The surface this binder covers is made mostly of β-strands, with aromatic and aliphatic side chains bordered by charged groups and short loops. It belongs to the translation elongation factor EFTu/EF1A C-terminal domain-containing protein from Strongyloidea. All structures and binding effects described here come from computation, and none is an experimental measurement.

Target sequence: MALMSVSSKPLCCHRFVASLFLLSHSASHICVGFQATVCIGSVRQTAAIVDMDRPFLEQGKWATVMFELMSAPEHIRSGTPLILRQGRTKGMGEVINVIED

The starting design is a helical minibinder of 93 residues that meets the target with its first two helices. It serves as the running best until a variant improves on it.

Starting sequence: MSEEVVKEKMEMFKKFIKNIIEELGDDPEEAAEFAMDIVKNMFDQLKEALKESGDHEAEKKIVKKFASEMKEFLKKNGLEEALKRLEEFIKEN

Structure prediction before any mutation:
Amino acid sequence: MALMSVSSKPLCCHRFVASLFLLSHSASHICVGFQATVCIGSVRQTAAIVDMDRPFLEQGKWATVMFELMSAPEHIRSGTPLILRQGRTKGMGEVINVIED
Amino acid sequence: MSEEVVKEKMEMFKKFIKNIIEELGDDPEEAAEFAMDIVKNMFDQLKEALKESGDHEAEKKIVKKFASEMKEFLKKNGLEEALKRLEEFIKEN
């Protein structure tokens, strides 16, 4: 097994799309521009919300969210669970689509 | 609210808790806090959905059933602080 470039493998990206469920937060909602730590498998870094399918996301609701990694590109696979946390803010979700660099 | 929809949400929340255990395995206190937030959110959603139905007796049965399932799940996965908080939540409701 010497082939390393299979399209089903994790892709190197700065941006990805995920479903996000907001569990708790210190404010009334989050929106584009919100930054938090995302945990996706071994990936742990700050990401910003750069787009959402709704104007804001409240506790107990879902959104489809585009994240942008703030530090470095990472290898991410669609279908991987996502944890979002920042202070009292907690969210959970799943990577839907990766925008390859 | 149908029992199948409630079961689907319950399995989703169990999946979230398993992910927390894997991702935060070296920080059991943070994992317990995260798990409890998931559990509270699950029960809030169940109560909201059942309130819209207007059937209080069905609400009690469904909430009790899923409280029992979640207690066993938390115990099985070693989340004792979240289990204690869930038991207090059940006692109050």

What does Phe16→Gly + Asn19→Ala do? Both substitutions lie in binder helix 1, where Phe16 rests against target Trp62 and Met92, and Asn19 against target Pro81.

Prediction: Computed binding stays about level, and the starting design remains. Gly16 only grazes target Ile83, which Ala19 also touches. Binder Phe13 now reaches Met92 while binder Ile20 leaves it, so rearranged packing may make up for the missing ring.

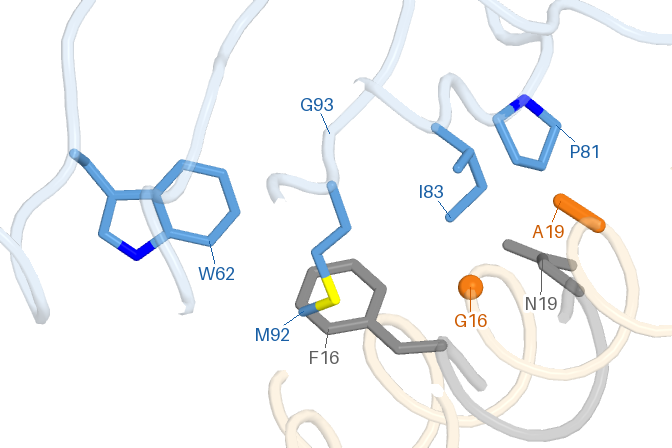
Phe16→Gly + Asn19→Ala near target Trp62, Pro81, Ile83 and Met92, with old side chains gray, new ones orange and target residues blue. Here and below, any dashes link polar atoms that lie close in one sampled model; the text goes by what most predictions agree on, which may be fewer bonds.

How does Asn19→Asp fare? It puts a negative charge on the binder side chain that touches target Pro81, hardly altering its shape.

Prediction: Computed binding goes up sharply, making this the running best. Asp19 still touches Pro81, and binder Gln45 gains a hydrogen bond to the backbone of target Gly60. The binder may sit more favorably as a whole, but the local contacts do not explain so large a gain.

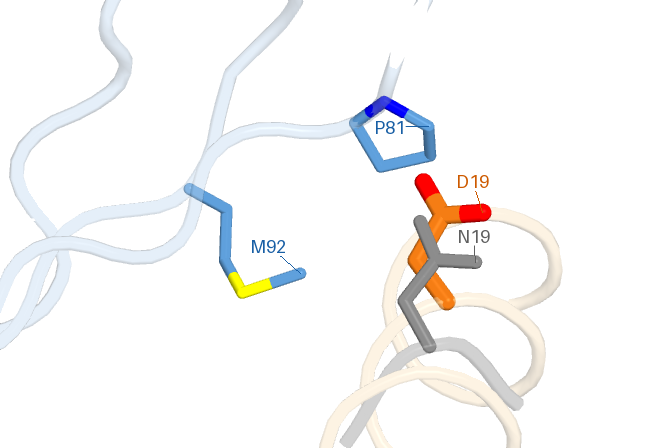
Asn19→Asp beside target Pro81 and Met92.

What follows from Phe13→Trp + Phe34→Met? Binder Phe13 contacts target Phe21, while Phe34, in helix 2, lies against target Leu23, Ile83, Arg85, Lys90 and Met92.

Prediction: Computed binding goes down, and the pair is dropped. Trp13 finds no stable partner, Met34 loses Leu23, and binder Asn41 loses its hydrogen bond to that residue's backbone. Poorer coverage of the Phe21 and Leu23 patch is a plausible cause, though either substitution could be responsible.

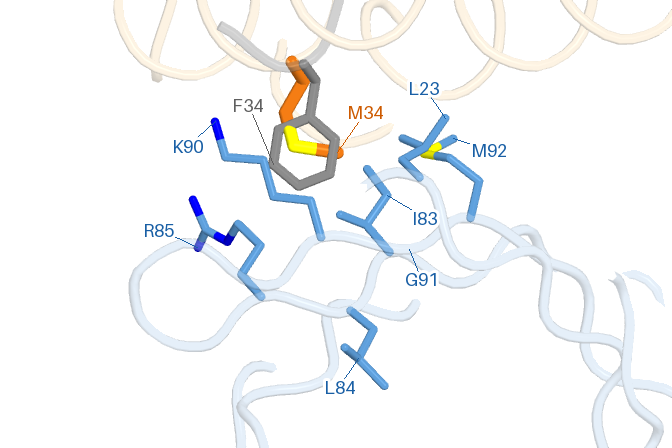
Phe34→Met among target Leu23, Ile83, Arg85, Lys90 and Met92.

And Phe13→Tyr + Asp37→Leu? This adds a hydroxyl to the binder ring that meets target Phe21, and replaces an aspartate that hydrogen-bonds to target Ser24 and forms a salt bridge with target Lys90.

Prediction: A steep drop in computed binding leaves the running best in place. Tyr13 only brushes Phe21, Leu37 touches Lys90 without any polar bond, and binder Phe34 loses target Arg85. The hydroxyl may suit its greasy neighbor poorly, or leucine may be too bulky here; the pair cannot distinguish these explanations.

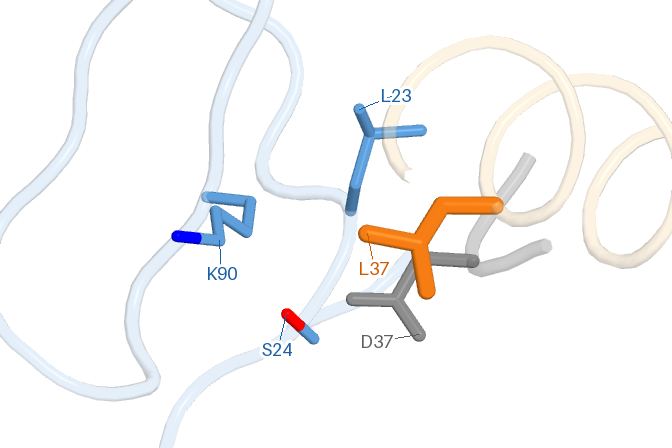
Asp37→Leu near target Leu23, Ser24 and Lys90.

What happens with Glu23→Ile + Leu46→Ile? Binder Glu23 touches target Ile83, hydrogen-bonds to the backbone of target Gly41, and uses its own backbone to bond to target Arg44. Leu46, in helix 2, has no lasting target contact.

Prediction: Computed binding goes up, and both substitutions enter the running best. Ile23 gives up the Gly41 bond but keeps the one to Arg44, and nestles against target Pro81, Leu82 and Ile83. A branched hydrocarbon seems well matched to this nonpolar spot. Ile46 stays off the target, although an indirect contribution cannot be excluded.

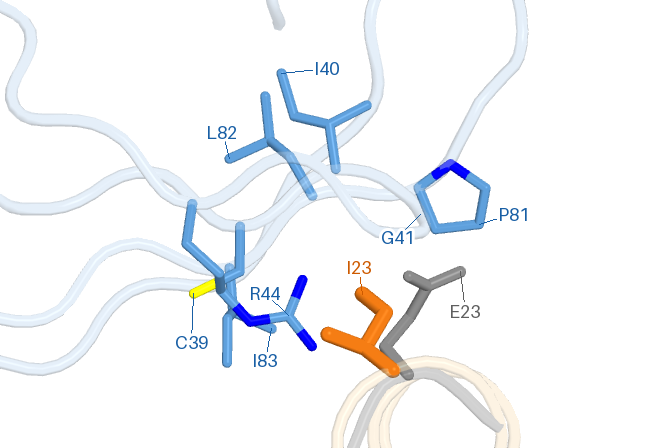
Glu23→Ile near target Gly41, Arg44, Pro81, Leu82 and Ile83.

Where does Leu24→Ala + Glu30→Gln lead? Binder Leu24 leans on target Ile83, and Glu30, in helix 2, forms a salt bridge with target Arg85.

Prediction: There is little change in computed binding, so neither is kept. Ala24 loses touch with the target, and Gln30 only skims Ile83 and Arg85. Neighbors appear to compensate: binder Ile20 takes up Ile83, and binder Glu33 pairs with Arg85.

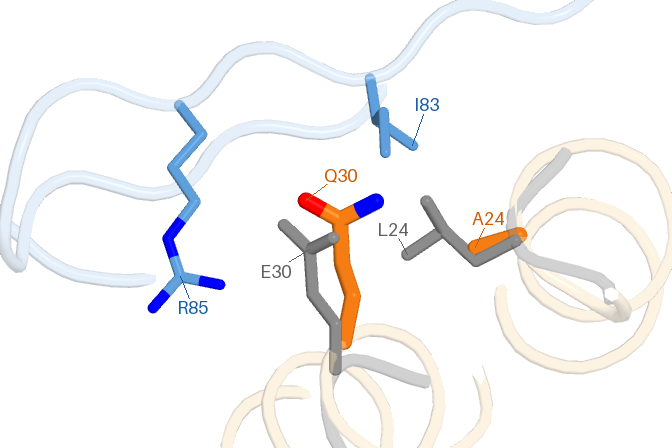
Leu24→Ala + Glu30→Gln beside target Ile83 and Arg85.

What comes of Asn41→Ile? This helix 2 asparagine lies against target Phe21 and Leu23 and hydrogen-bonds to the Leu23 backbone.

Prediction: Computed binding holds roughly steady, and the running best is unchanged. Ile41 keeps both neighbors and extends to target Gln59 and Gly60, but its side chain cannot hydrogen-bond. The added packing may simply offset the lost bond.

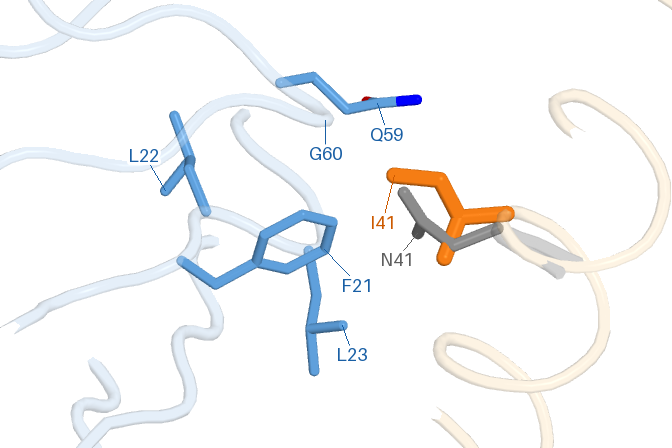
Asn41→Ile near target Phe21, Leu23, Gln59 and Gly60.

What about Ser68→Lys? The serine sits in binder helix 3 and makes no persistent contact with the target.

Prediction: Computed binding scarcely moves, and serine stays. Lys68 does not engage the target either, so its charge presumably has nothing there to act on.

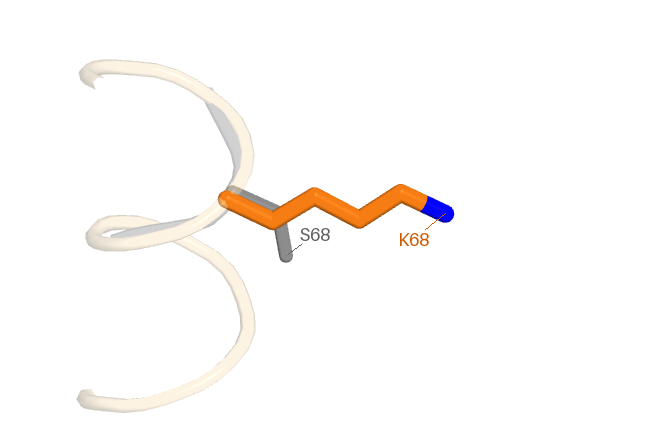
Ser68→Lys, with no target residue near enough to be drawn.

How does the design respond to Phe16→Tyr + Ile23→Val? Binder Phe16 now touches target Phe21, Trp62 and Met92, while Ile23 covers target Pro81, Leu82 and Ile83.

Prediction: Computed binding falls a long way, and the variant is set aside. Tyr16 gains a hydrogen bond to Trp62 but leaves Phe21, and Val23 trades Leu82 for target Cys39. Binder Met12 and Phe13 also lose Phe21, and Met12 loses Trp62. Either substitution may have loosened helix 1 from these aromatics, at a cost the new bond does not repay.

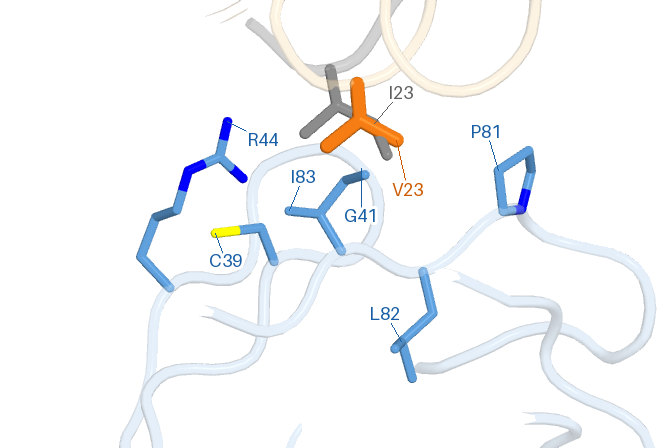
Ile23→Val near target Cys39, Arg44, Pro81, Leu82 and Ile83.

What is the effect of Asp19→Glu + Ile23→His? The binder's acid beside target Pro81 grows longer, and a polar ring replaces the isoleucine that rests on target Pro81, Leu82 and Ile83.

Prediction: Computed binding goes down markedly, so the running best stands. Both new residues hydrogen-bond to the backbone of target Gly41; Glu19 touches Pro81 and Ile83, while His23 turns to target Cys39. The binder shifts position, and its Met12, Phe13 and Phe16 all leave target Phe21. Reaching the Gly41 loop may draw helix 1 out of place.

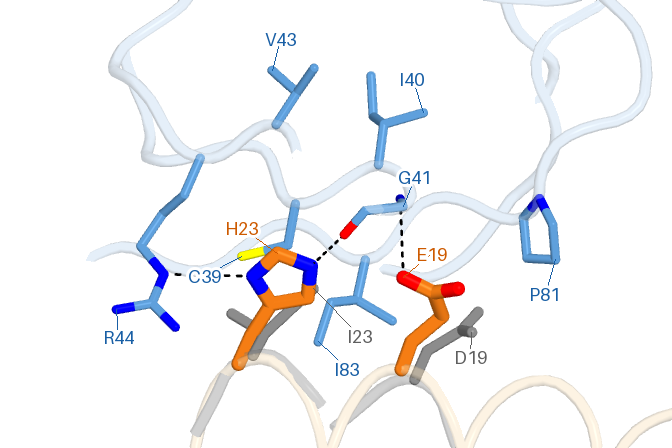
Asp19→Glu + Ile23→His near target Cys39, Gly41, Pro81 and Ile83, with the old binder overlaid on the new pose.

What does Ile23→Arg do by itself? A long, positive side chain replaces the binder isoleucine, which contacts target Pro81, Leu82 and Ile83 and bonds through its backbone to target Arg44.

Prediction: The result is a large fall in computed binding, and isoleucine is retained. Arg23 bonds to the target Gly41 backbone and keeps Ile83, but loses Pro81, Leu82 and Arg44. Farther off, binder Met12 and Phe16 leave target Phe21, and binder Asp37 loses its bond to target Ser24. Arginine probably fits the nonpolar spot too poorly to keep the binder seated.

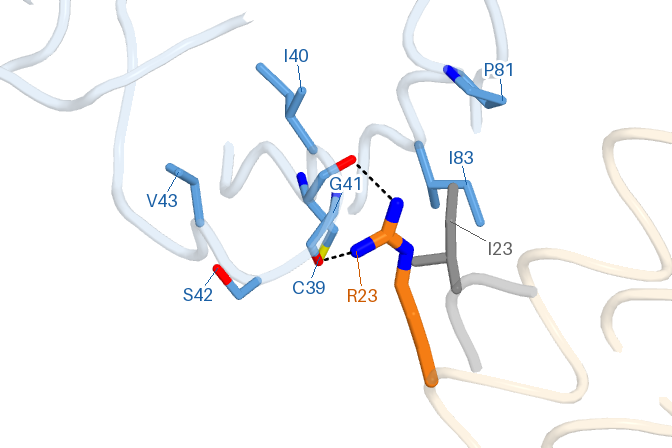
Ile23→Arg near target Cys39, Gly41, Pro81 and Ile83.

And Ile23→Trp? This places a broad, mostly nonpolar ring where the binder isoleucine meets target Arg44, Pro81, Leu82 and Ile83.

Prediction: Computed binding goes down heavily, and tryptophan is not adopted. Trp23 spreads over target Thr37, Cys39, Arg44, Ile83 and Arg85, abandoning Pro81, Leu82 and the backbone hydrogen bond. Binder Met12 and Phe13 lose target Phe21, and Met12 loses target Trp62. Shape therefore seems to matter here as well as hydrophobicity.

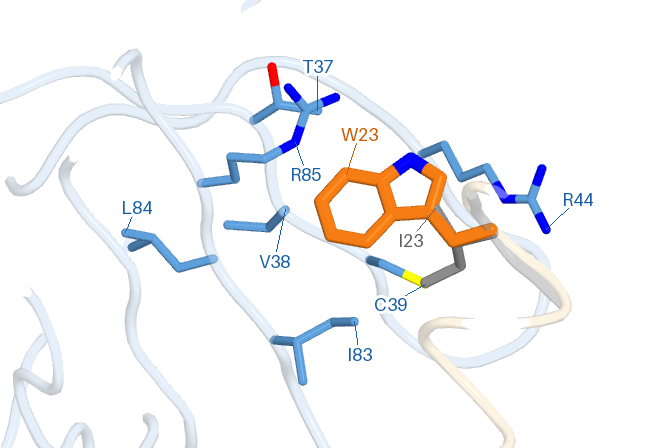
Ile23→Trp near target Thr37, Cys39, Arg44, Ile83 and Arg85, with the old binder overlaid on the new pose.

What happens with Asp37→Ala + Asn41→Ser? Both shorten side chains in binder helix 2, where Asp37 bonds to target Ser24 and Lys90, and Asn41 touches target Phe21 and Leu23 and bonds to the Leu23 backbone.

Prediction: Computed binding rises, and this pair joins the running best. Ala37 contacts Leu23, Ser41 only lightly meets Phe21 and Leu23, and the polar bonds are gone. Smaller residues may let the helix settle more comfortably, or avoid the cost of stripping water from polar groups. Neither substitution can be credited alone.

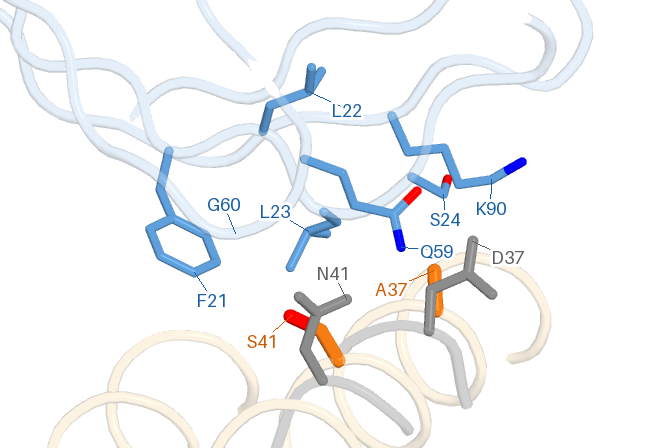
Asp37→Ala + Asn41→Ser near target Phe21, Leu23, Ser24 and Lys90.

How does Phe34→Ile turn out? The binder's ring spans target Leu23, Ile83, Arg85, Lys90 and Met92.

Prediction: Computed binding is much the same, and phenylalanine stays. Ile34 retains only Lys90, but binder Ile20 picks up Ile83 and binder Glu33 forms a salt bridge with Lys90. These gains may explain why so well-connected a ring proves replaceable.

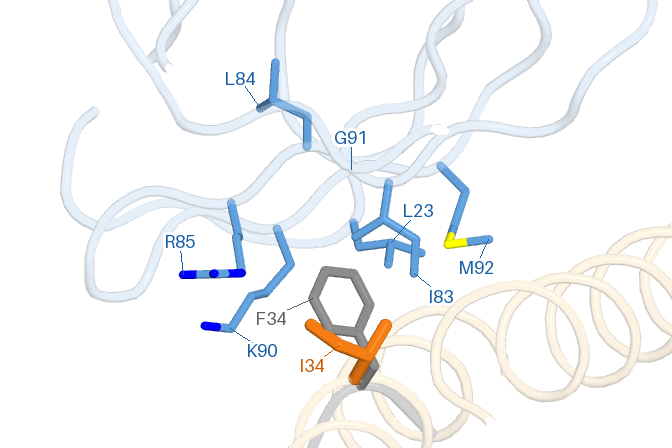
Phe34→Ile among target Leu23, Ile83, Arg85, Lys90 and Met92.

What does Glu22→Leu change? This helix 1 glutamate makes only glancing contact with target Pro81.

Prediction: No clear shift in computed binding appears, so the substitution is left out. Leu22 is just as marginal to Pro81, probably too far out to bury much nonpolar surface.

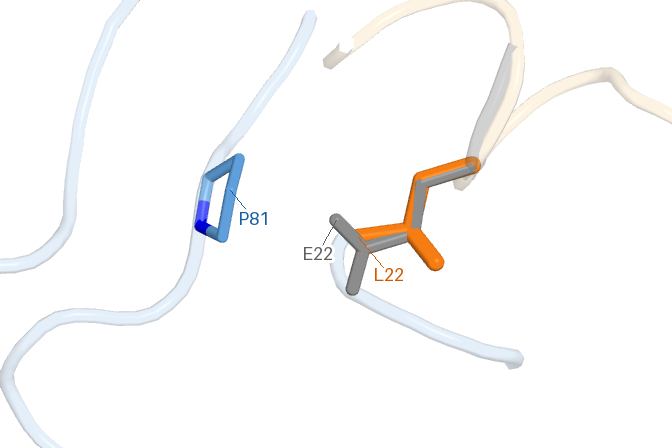
Glu22→Leu beside target Pro81.

What about Glu30→Asp? It shortens the binder acid that lies along target Arg85 and forms a salt bridge with it.

Prediction: Computed binding remains about even, and the running best keeps glutamate. Asp30 preserves the salt bridge with less packing, suggesting that either length can serve. Elsewhere, binder Glu33 pairs with target Lys90 and binder Ile38 reaches target Met92, while binder Ala37 loses target Leu23.

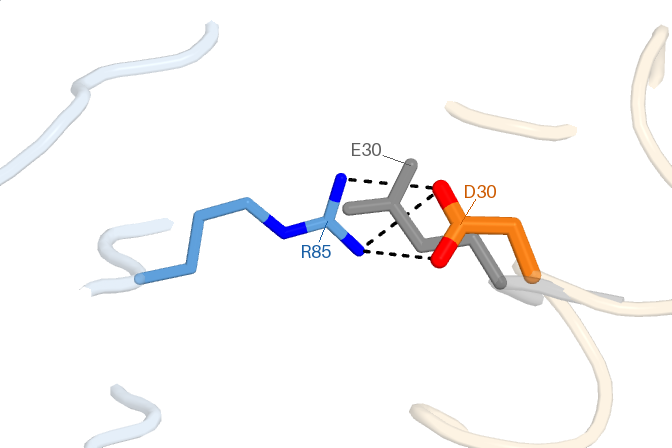
Glu30→Asp beside target Arg85.

The best design overall carries Asn19→Asp + Glu23→Ile + Asp37→Ala + Asn41→Ser + Leu46→Ile. Its computed binding is far above that of the starting design, and its interface is predicted with confidence.

Final sequence: MSEEVVKEKMEMFKKFIKDIIEILGDDPEEAAEFAMAIVKSMFDQIKEALKESGDHEAEKKIVKKFASEMKEFLKKNGLEEALKRLEEFIKEN

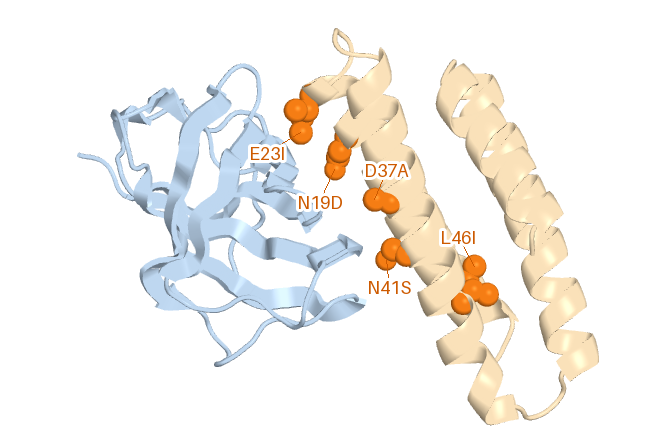
The whole final complex, with the target pale blue, the binder pale orange and side chains that differ from the start as orange spheres.

The predictions favor a largely nonpolar interface held at both ends of helix 1. At one end, binder Met12, Phe13 and Phe16 cover target Phe21, with Met12 and Phe16 also on Trp62. At the other, Ile23 fits target Pro81, Leu82 and Ile83, while its backbone bonds to Arg44. Between them, aspartate at binder position 19 gives the clearest predicted gain from a single substitution.

On helix 2, the predictions favor small residues at positions 37 and 41 together, facing target Leu23. Binder Phe34 covers a broad area but can give way to isoleucine. Around the edge, binder Lys15 pairs with target Glu94, Gln45 bonds to the target Gly60 backbone, and target Arg85 takes an acid from binder position 30 or 33.

The predictions argue most directly against arginine or tryptophan at binder position 23. Valine or histidine there, tyrosine or tryptophan at 13, tyrosine at 16, glutamate at 19, methionine at 34 and leucine at 37 are suspect, but appear only in pairs. Above all, the models disfavor gaining a hydrogen bond or extra local contact at the price of helix 1's hold on target Phe21.